# Shaping a nanobody against a LuxR-type helix-turn-helix domain

The starting design is a 115-residue nanobody that finds no dependable position on its target, an HTH luxR-type domain-containing protein from the PVC group. All structures and binding outcomes here are predictions, with no measurements behind them.

Target sequence: MKQRVLLQVGESSDGEVPPDLTLLSNRELEVFQLIGRGRQTREIADSLNLSVKTIETYRGNIKAKLKLDTSTDLICRAVRWAVEQGLQ

Starting nanobody: EVQLVESGGGLVQAGESLRLSCAASGSISSALQLGWYRQPPGKQREGVAAIDIFGDLIYAESVKGRFAISKANAKNTVYLQMNSLRPEDTAVYYCKVIYRRNIYWGQGTQVTVSS

Computed backbone of the complex, before any changes:
Amino acid sequence: MKQRVLLQVGESSDGEVPPDLTLLSNRELEVFQLIGRGRQTREIADSLNLSVKTIETYRGNIKAKLKLDTSTDLICRAVRWAVEQGLQ
Amino acid sequence: EVQLVESGGGLVQAGESLRLSCAASGSISSALQLGWYRQPPGKQREGVAAIDIFGDLIYAESVKGRFAISKANAKNTVYLQMNSLRPEDTAVYYCKVIYRRNIYWGQGTQVTVSS
């Protein structure tokens, strides 16, 4: 199960984020990454210069698109993506 | 589409320093992540350092205190300063950019640290 893809990434394997995450809009993906980095809704809102209500709307949209039931599920999925990138 | 070109690799002695550069063909100022990964001989690619969209710096535990990632948005370039190099740092080093939903990789630059 060695993956030869790593040896050839620069030659052939630019790609996309994991398939489920391709459903997210660009802004939703930004919010999602920040959740995985442990940022709270208020911190995300301040950093993106948006209201807390707007961020909560993005969180709801992300949960719907990823078929996640709870805020805990959302956080877990976002953390998993951060871990998959190899840098916690 | 973003193209990434790494440079600055080479052969050095243990304890020496190298600085890697990754020139991007487009703006990196809005990237979700800018990062350096490495693939040691016979091993899987592993993360080394990254800058997230907030500018927070993330390091693998094995390189903390020795390596420093930085960027120059005006030059569309990401850097990796590698100090106190060890033989186990020997690897092909790759630049990675996540821009919007796309992941881009460079071709890699070889770093070899002899004891």
């Amino acid at each position: 199960m060695k993956q030869r893809v790593l040896l050839q990434v620069g030659e052939s394997s630019d790609g996309e984020v994991p398939p489920d995450l391709t459903l997210l809009s660009n802004r939703e993906l930004e919010v999602f990454q920040l959740i995985g980095r442990g940022r709270q809704t208020r911190e995300i809102a301040d950093s993106l210069n948006l209201s807390v209500k707007t961020i909560e709307t993005y969180r709801g949209n992300i949960k719907a698109k990823l078929k996640l039931d709870t805020s805990t599920d959302l956080i877990c999925r976002a953390v998993r993506w951060a871990v998959e990138q190899g840098l916690q | 589409e973003v193209q990434l070109v790494e440079s600055g690799g080479g052969l050095v002695q243990a304890g020496e320093s190298l600085r890697l550069s990754c020139a991007a063909s487009g703006s990196i100022s809005s990237a979700l992540q800018l990062g350096w990964y490495r693939q040691p001989p016979g091993k899987q690619r592993e993360g080394v350092a990254a800058i997230d969209i907030f500018g927070d710096l993330i390091y693998a535990e094995s390189v903390k205190g020795r390596f420093a990632i930085s960027k120059a948005n005006a030059k569309n370039t990401v850097y990796l300063q590698m100090n106190s190099l060890r033989p186990e740092d020997t690897a092909v080093y790759y630049c990675k950019v996540i821009y919007r939903r796309n992941i881009y990789w460079g071709q890699g630059t070889q770093v070899t640290v002899s004891s």

Residues are numbered sequentially along each chain, not by an antibody scheme.

## Trial 1: D56E

Does D56E reduce predicted binding? Yes, it does. The mutation lengthens an acidic side chain in the binder's CDR2 loop, but neither version is placed reliably enough for contacts to explain the drop. The starting design stays.

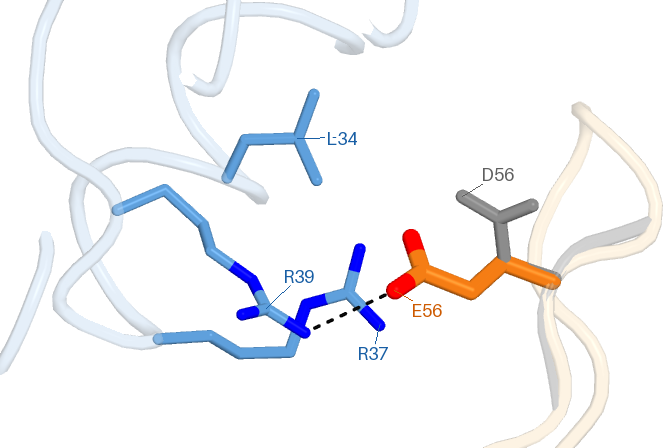
D56E near target Leu34, Arg37 and Arg39, with the old binder laid onto the new pose (old side chain gray, new orange, target residues blue). Only one of the repeated predictions is pictured each time, with dashes for its possible hydrogen bonds; the text follows the consensus of the predictions, so the two can differ.

## Trial 2: F54S, I58Y, R101Q

Do F54S, I58Y and R101Q leave predicted affinity intact? No, it drops. CDR2 loses one aromatic ring and gains another, while CDR3 loses a positive charge. The placement is still uncertain, so the cause is unclear, and none is kept.

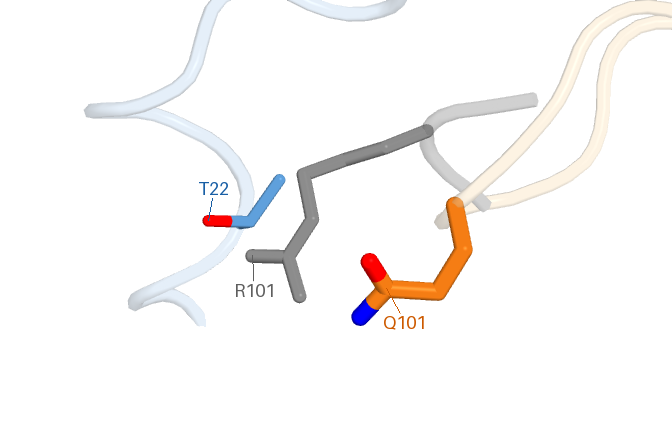
R101Q near target Thr22, with the old binder laid onto the new pose.

## Trial 3: F54Y, R101K

How do F54Y and R101K affect predicted binding strength? It rises greatly, making this the best design so far.

A defined pose now emerges. Binder Tyr54 rests against target Leu34, Arg39 and Ser47. Binder Lys101 lies along target Val17 and Thr22, pairs backbones with Val17, and hydrogen-bonds to the backbone of Thr22 and Leu24. Lysine's slim chain and charged tip plausibly suit a niche lined with carbonyls, though either mutation could drive the gain.

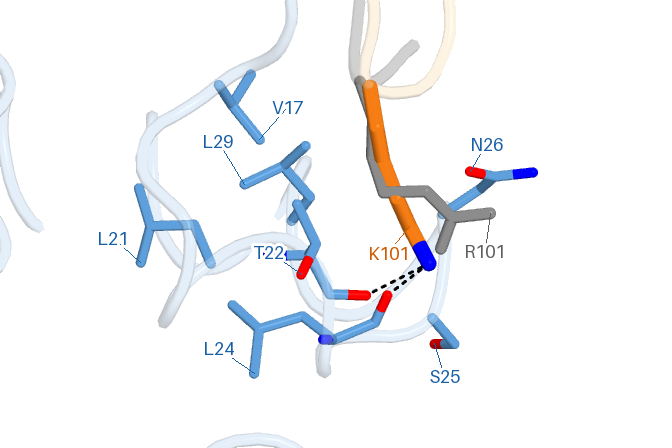
R101K among target Val17, Thr22, Leu24 and Asn26.

## Trial 4: I58V, I103D

Do I58V and I103D weaken modelled binding? Yes, severely, and both are discarded.

Binder Ile58 touches target Arg37 and Leu87, while Ile103 in CDR3 pairs backbones with target Gly15 and leans on Glu16. The variant has no reliable pose. Valine shortens the reach, and aspartate may be repelled by this acidic target loop.

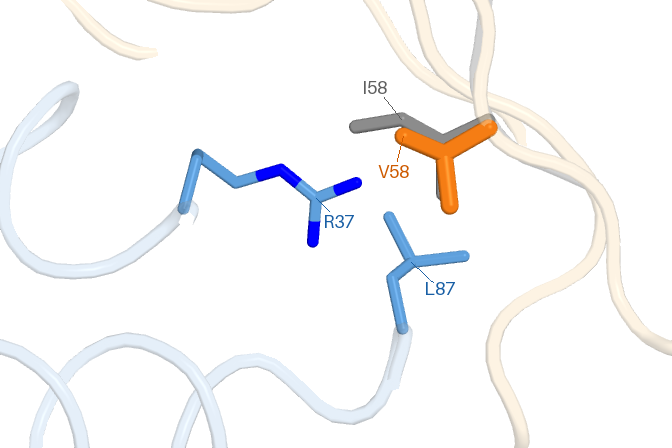
I58V beside target Arg37 and Leu87, with the variant laid onto the earlier pose.

## Trial 5: D52E, D56Q, I103G

Does computed affinity survive D52E, D56Q and I103G? No, it falls sharply, and the set is dropped.

Binder Asp52 only grazes the target, but Asp56 forms a salt bridge with target Arg39, which neutral glutamine cannot do. Glycine at binder position 103 may also loosen the backbone pairing with target Gly15. The pose becomes uncertain, and these effects cannot be separated.

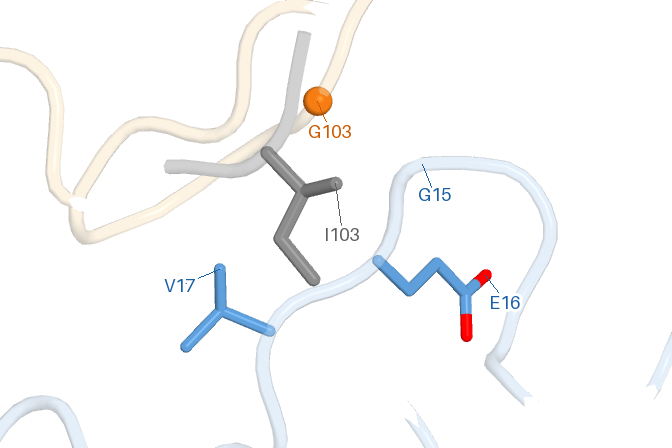
I103G beside target Gly15, Glu16 and Val17.

## Trial 6: I58A, R100Y

What do I58A and R100Y do to expected binding strength? It decreases steeply, so neither is kept.

Alanine removes most of the binder side chain that meets target Arg37 and Leu87. Tyrosine puts a rigid ring where binder Arg100 lies against target Asn26. Either could explain why the nanobody no longer settles in place.

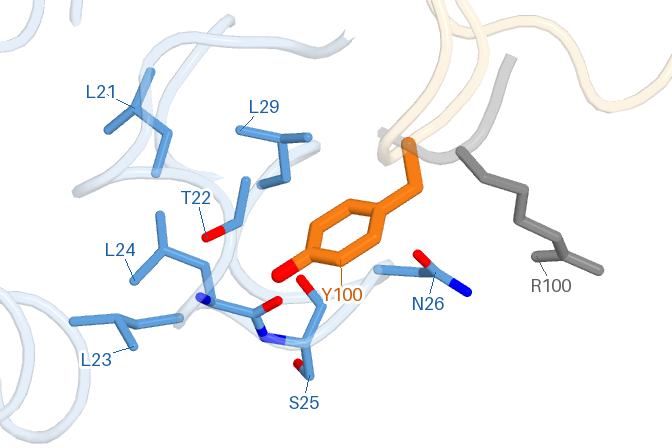
R100Y near target Leu24, Ser25 and Asn26, with the variant laid onto the earlier pose.

## Trial 7: Y54V, D56E, R100D

Do Y54V, D56E and R100D reduce predicted binding? No, they increase it, and all three carry forward.

Binder Val54 keeps tyrosine's contacts with target Leu34 and Ser47 and trades Arg39 for Leu48, a natural hydrophobic partner. Binder Glu56 retains the bridge to target Arg39, and binder Asp100 turns simple contact with target Asn26 into a hydrogen bond. Nearby, binder Ile103 gains target Val17, while binder Lys101 loses its bond to target Thr22. D56E hurt the starting design, so its effect may depend on context or be outweighed here.

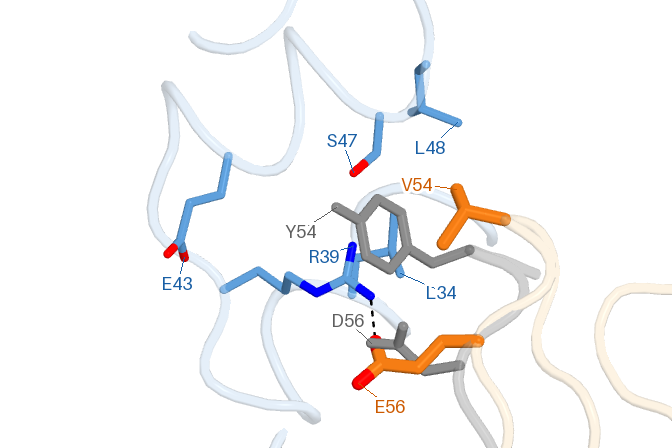
Y54V and D56E near target Leu34, Arg39, Ser47 and Leu48.

## Trial 8: Y104N

Does Y104N leave modelled affinity intact? No, it plunges, and tyrosine stays.

Binder Tyr104 in CDR3 only brushes target Asp14, yet asparagine leaves no trustworthy pose. So light a contact does not explain the loss. The ring may help support the binder's own loop.

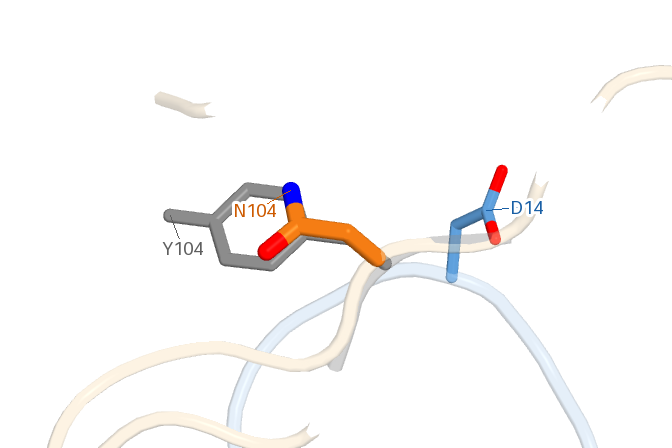
Y104N beside target Asp14, with the variant laid onto the earlier pose.

## Trial 9: V54E, I58S, D100Q

How does computed binding strength respond to V54E, I58S and D100Q? It falls a long way, and the set is rejected.

Binder Glu54 gains a salt bridge to target Arg39 and a hydrogen bond to Ser47, but loses Leu48. Target Arg37 gains a hydrogen bond from binder Ser58 and a salt bridge from binder Asp52. However, binder Gln100 only touches target Asn26, and binder Tyr37 stops packing against target Leu87. Polar groups must shed water to pair up, so the new bonds may not repay what is lost.

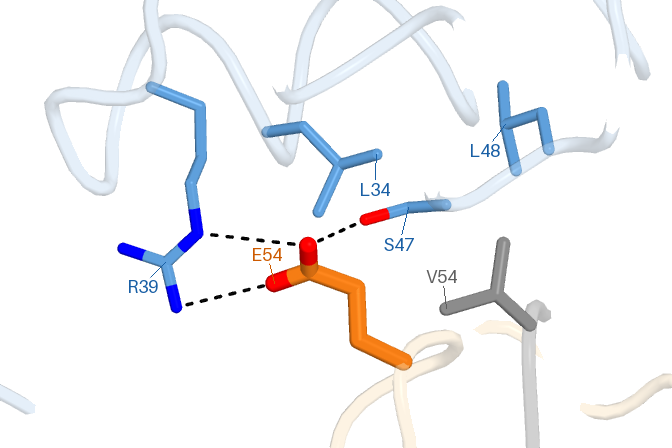
V54E among target Leu34, Arg39, Ser47 and Leu48.

## Trial 10: N102R

Does N102R lower predicted binding? No, it raises it, and arginine joins the best design so far.

Binder Asn102 skims target Gly15, Glu16 and Val17, and arginine skims only the first two. The contacts offer no explanation, though a positive charge may be drawn to this acidic loop from a distance.

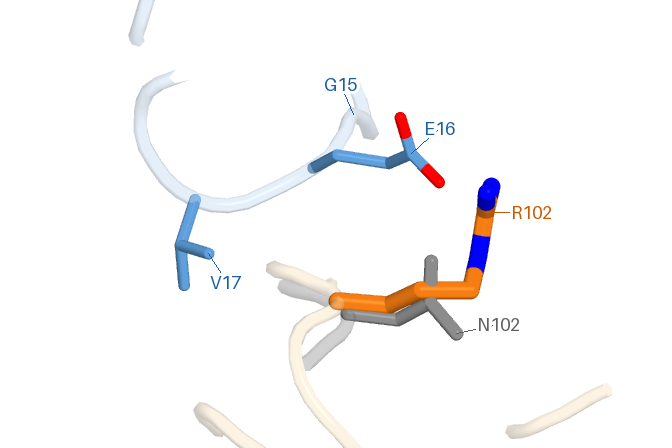
N102R near target Gly15, Glu16 and Val17.

## Trial 11: K101I, R102T

Is expected affinity preserved with K101I and R102T? No, it drops heavily, and neither is adopted.

Isoleucine cannot replace the side-chain hydrogen bond from binder Lys101 to the backbone of target Leu24, and threonine removes the charge just gained. Both are also branched near the backbone, which may strain CDR3. No convincing pose remains.

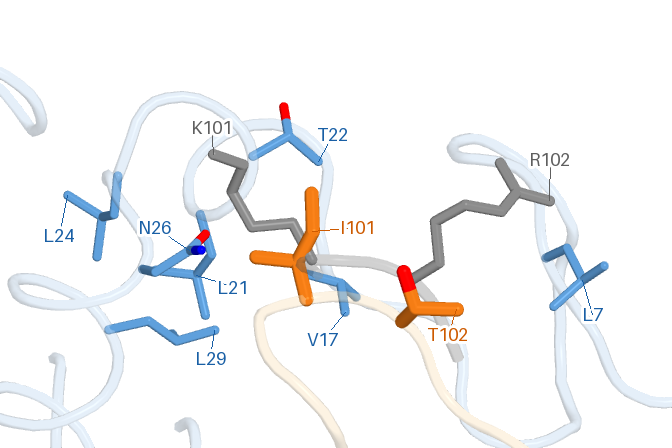
K101I and R102T with target Val17, Thr22 and Leu24.

## Trial 12: E56R, Y104N

What is the impact of E56R and Y104N on modelled binding? It weakens greatly, and both are set aside.

Binder Arg56 would face target Arg39 with a like charge in place of a salt bridge. But Y104N alone already unsettles the pose in trial 8, so the same result here cannot reveal the cost of reversing the charge.

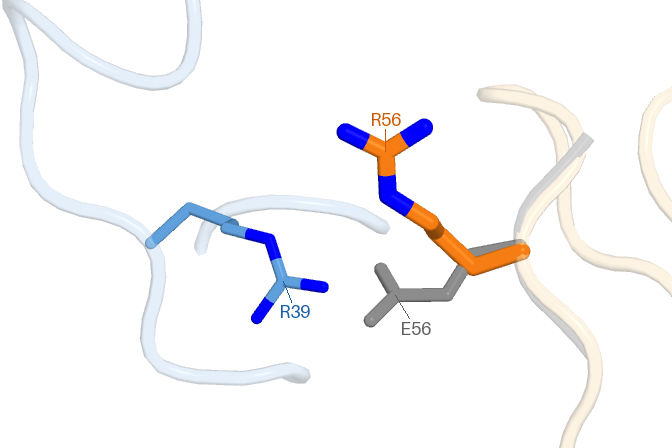
E56R beside target Arg39, with the variant laid onto the earlier pose.

## Trial 13: L32T, Y59E

Do L32T and Y59E reduce computed binding? Yes, by a wide margin, so neither stays.

Binder Leu32 in CDR1 nestles against target Leu29, Glu30, Gln33 and Trp81. Threonine keeps only the backbone hydrogen bond to target Gln33. Binder position 59 has no lasting target contact either way, making lost packing the likelier cause, though Y59E could act indirectly.

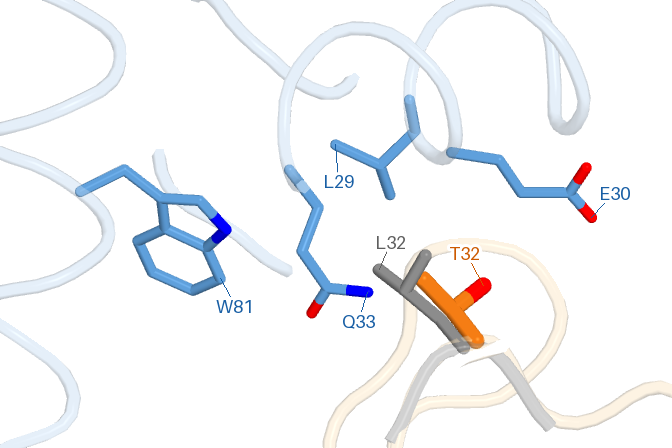
L32T among target Leu29, Glu30, Gln33 and Trp81.

## Trial 14: D52L, I53S

Do D52L and I53S leave predicted affinity unchanged? No, it actually increases, and both enter the best design so far.

Where binder Asp52 hardly reaches target Gln33 and Leu34, leucine packs against target Gln33 and Arg37. Binder Ser53 exchanges isoleucine's packing on target Glu30 and Leu34 for a hydrogen bond to Glu30. The binder's Gln33 also gains a hydrogen bond to the target's Gln33. Together, the mutations seem to match polar and nonpolar groups better to this helix.

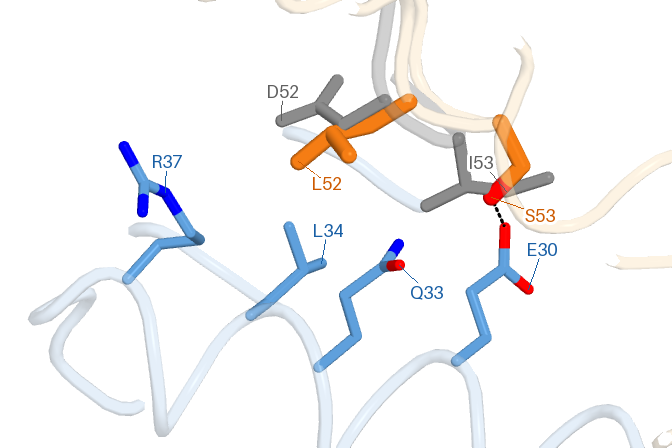
D52L and I53S against target Glu30, Gln33, Leu34 and Arg37.

## Trial 15: L52V, S53D, I58T

How do L52V, S53D and I58T change expected binding strength? It decreases, and they are not kept.

Binder Val52 retains leucine's partners, but Asp53 puts a negative charge beside target Glu30, and binder Thr58 scarcely reaches target Arg37. Repulsion and looser packing probably outweigh a new contact between binder Lys101 and target Leu29.

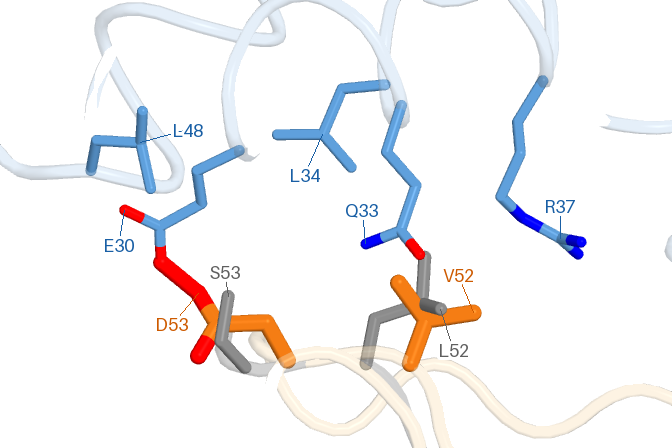
L52V and S53D near target Glu30, Gln33 and Arg37.

## Trial 16: D100V, K101L

Do D100V and K101L weaken predicted binding? Yes, drastically, and both are discarded.

These hydrophobic side chains cannot make the hydrogen bonds that binder Asp100 and Lys101 offer to target Asn26 and the Leu24 backbone. The pose becomes doubtful, as in trial 11, suggesting that this part of CDR3 needs polar tips.

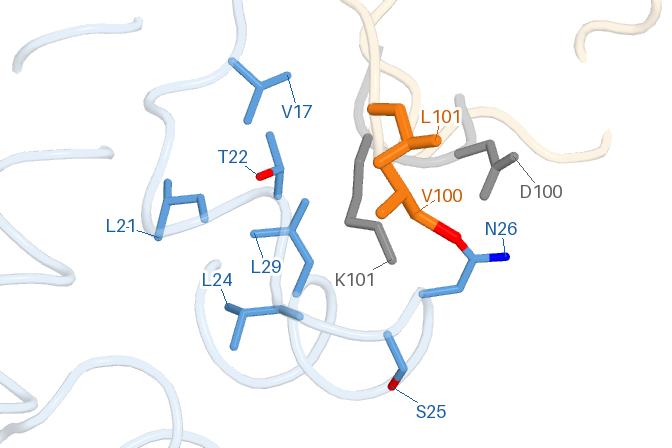
K101L and D100V near target Val17, Thr22, Leu24 and Asn26.

## Trial 17: L32F, L52P, I98F

Does modelled affinity hold with L32F, L52P and I98F? No, it falls sharply, and none carries forward.

Binder Phe32 keeps leucine's packing partners but loses the backbone bond to target Gln33. Binder Pro52 makes only faint contact, while Phe98 gains packing against target Val17, Leu29 and Trp81. The pose shifts, breaking hydrogen bonds from binder Gln33 to target Gln85 and from binder Asp100 to target Asn26. The rings may crowd the interface, or proline may distort CDR2.

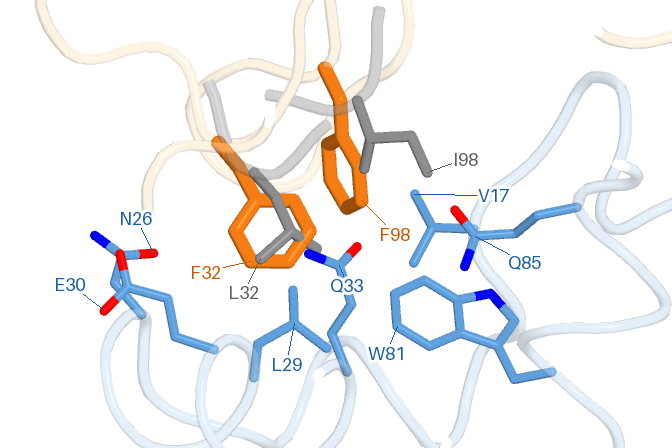
L32F and I98F near target Val17, Leu29, Gln33 and Trp81.

## Trial 18: L32K, V54Y

What happens to computed binding with L32K and V54Y? It becomes far weaker, and the pair is rejected.

The nanobody loses its defined placement. Binder Tyr54 is compatible with a pose in trial 3, so suspicion falls on Lys32, which would bring a charge against hydrophobic target Leu29 and Trp81.

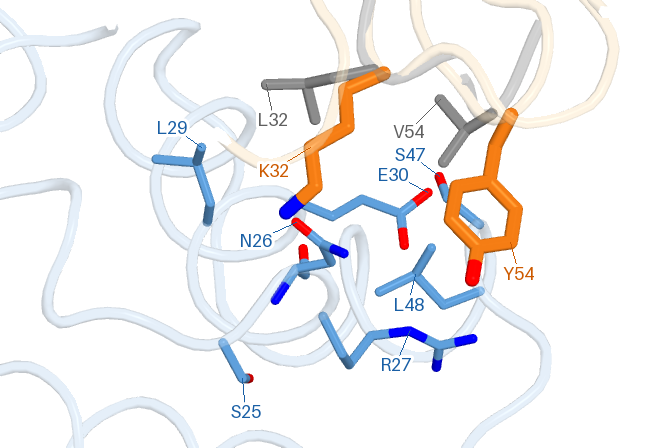
L32K and V54Y near target Leu29, Glu30, Ser47 and Leu48, with the variant laid onto the earlier pose.

## Trial 19: L32V

Does L32V reduce predicted binding? Yes, greatly, and leucine stays.

Binder Val32 keeps target Leu29, Glu30 and the backbone bond to target Gln33, but no longer packs against that glutamine or Trp81. Binder Asp100 and Lys101 lose their bonds to target Asn26 and Leu24, although binder Lys96 gains one to target Gln85. Removing a single carbon appears to disturb how CDR3 sits too.

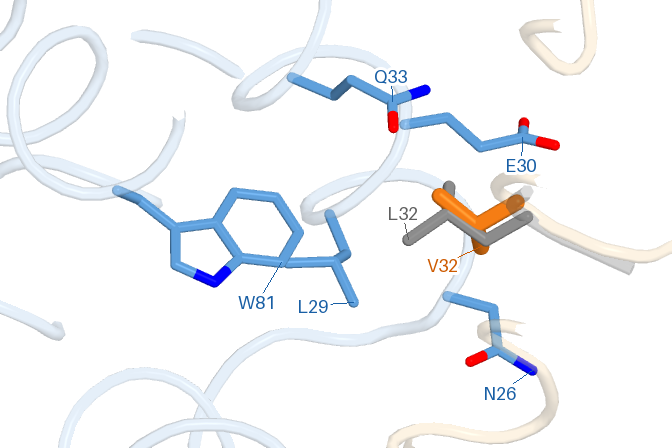
L32V with target Asn26, Leu29, Glu30, Gln33 and Trp81.

## What this target wants from a binder

The best design overall comes from trial 14. It carries D52L, I53S, F54V, D56E, R100D, R101K and N102R, and is predicted to bind far better than the start, with a confidently modelled interface.

Final nanobody: EVQLVESGGGLVQAGESLRLSCAASGSISSALQLGWYRQPPGKQREGVAAILSVGELIYAESVKGRFAISKANAKNTVYLQMNSLRPEDTAVYYCKVIYDKRIYWGQGTQVTVSS

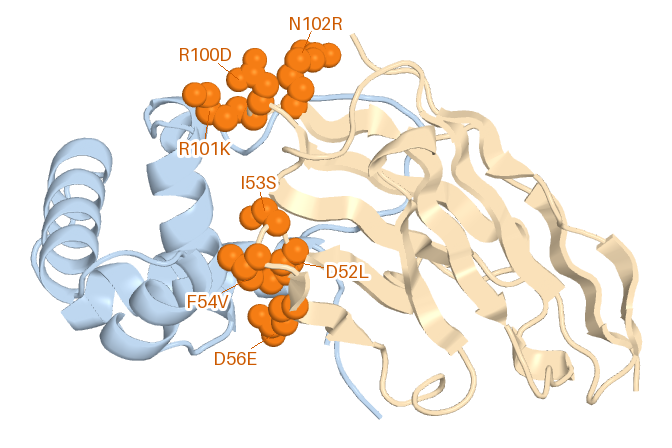
The final complex, with the target pale blue, the binder pale orange and side chains that differ from the start as orange spheres.

The predictions favor leucine at binder position 32, against target Leu29 and Trp81. Valine alone fares much worse, as do combinations containing threonine, phenylalanine or lysine there.

In CDR2, they favor aliphatic Leu52 and Ile58 against target Arg37, and binder Val54 against target Leu34 and Leu48. A small hydrogen-bond donor at binder position 53 suits target Glu30, and an acid at 56 suits target Arg39. These preferences come largely from combined mutations, so each is individually less certain.

In CDR3, they favor Asp100 bonding to target Asn26, and binder Lys101 reaching the target's Leu24 backbone. Binder Lys101 and Ile103 also pair backbones with target Val17 and Gly15. Single mutations support binder Arg102 and Tyr104 beside the target's acidic loop.

The predictions argue against shrinking the hydrophobic contacts, placing an acid beside target Glu30, making binder position 101 hydrophobic, or trading packing for extra polar bonds.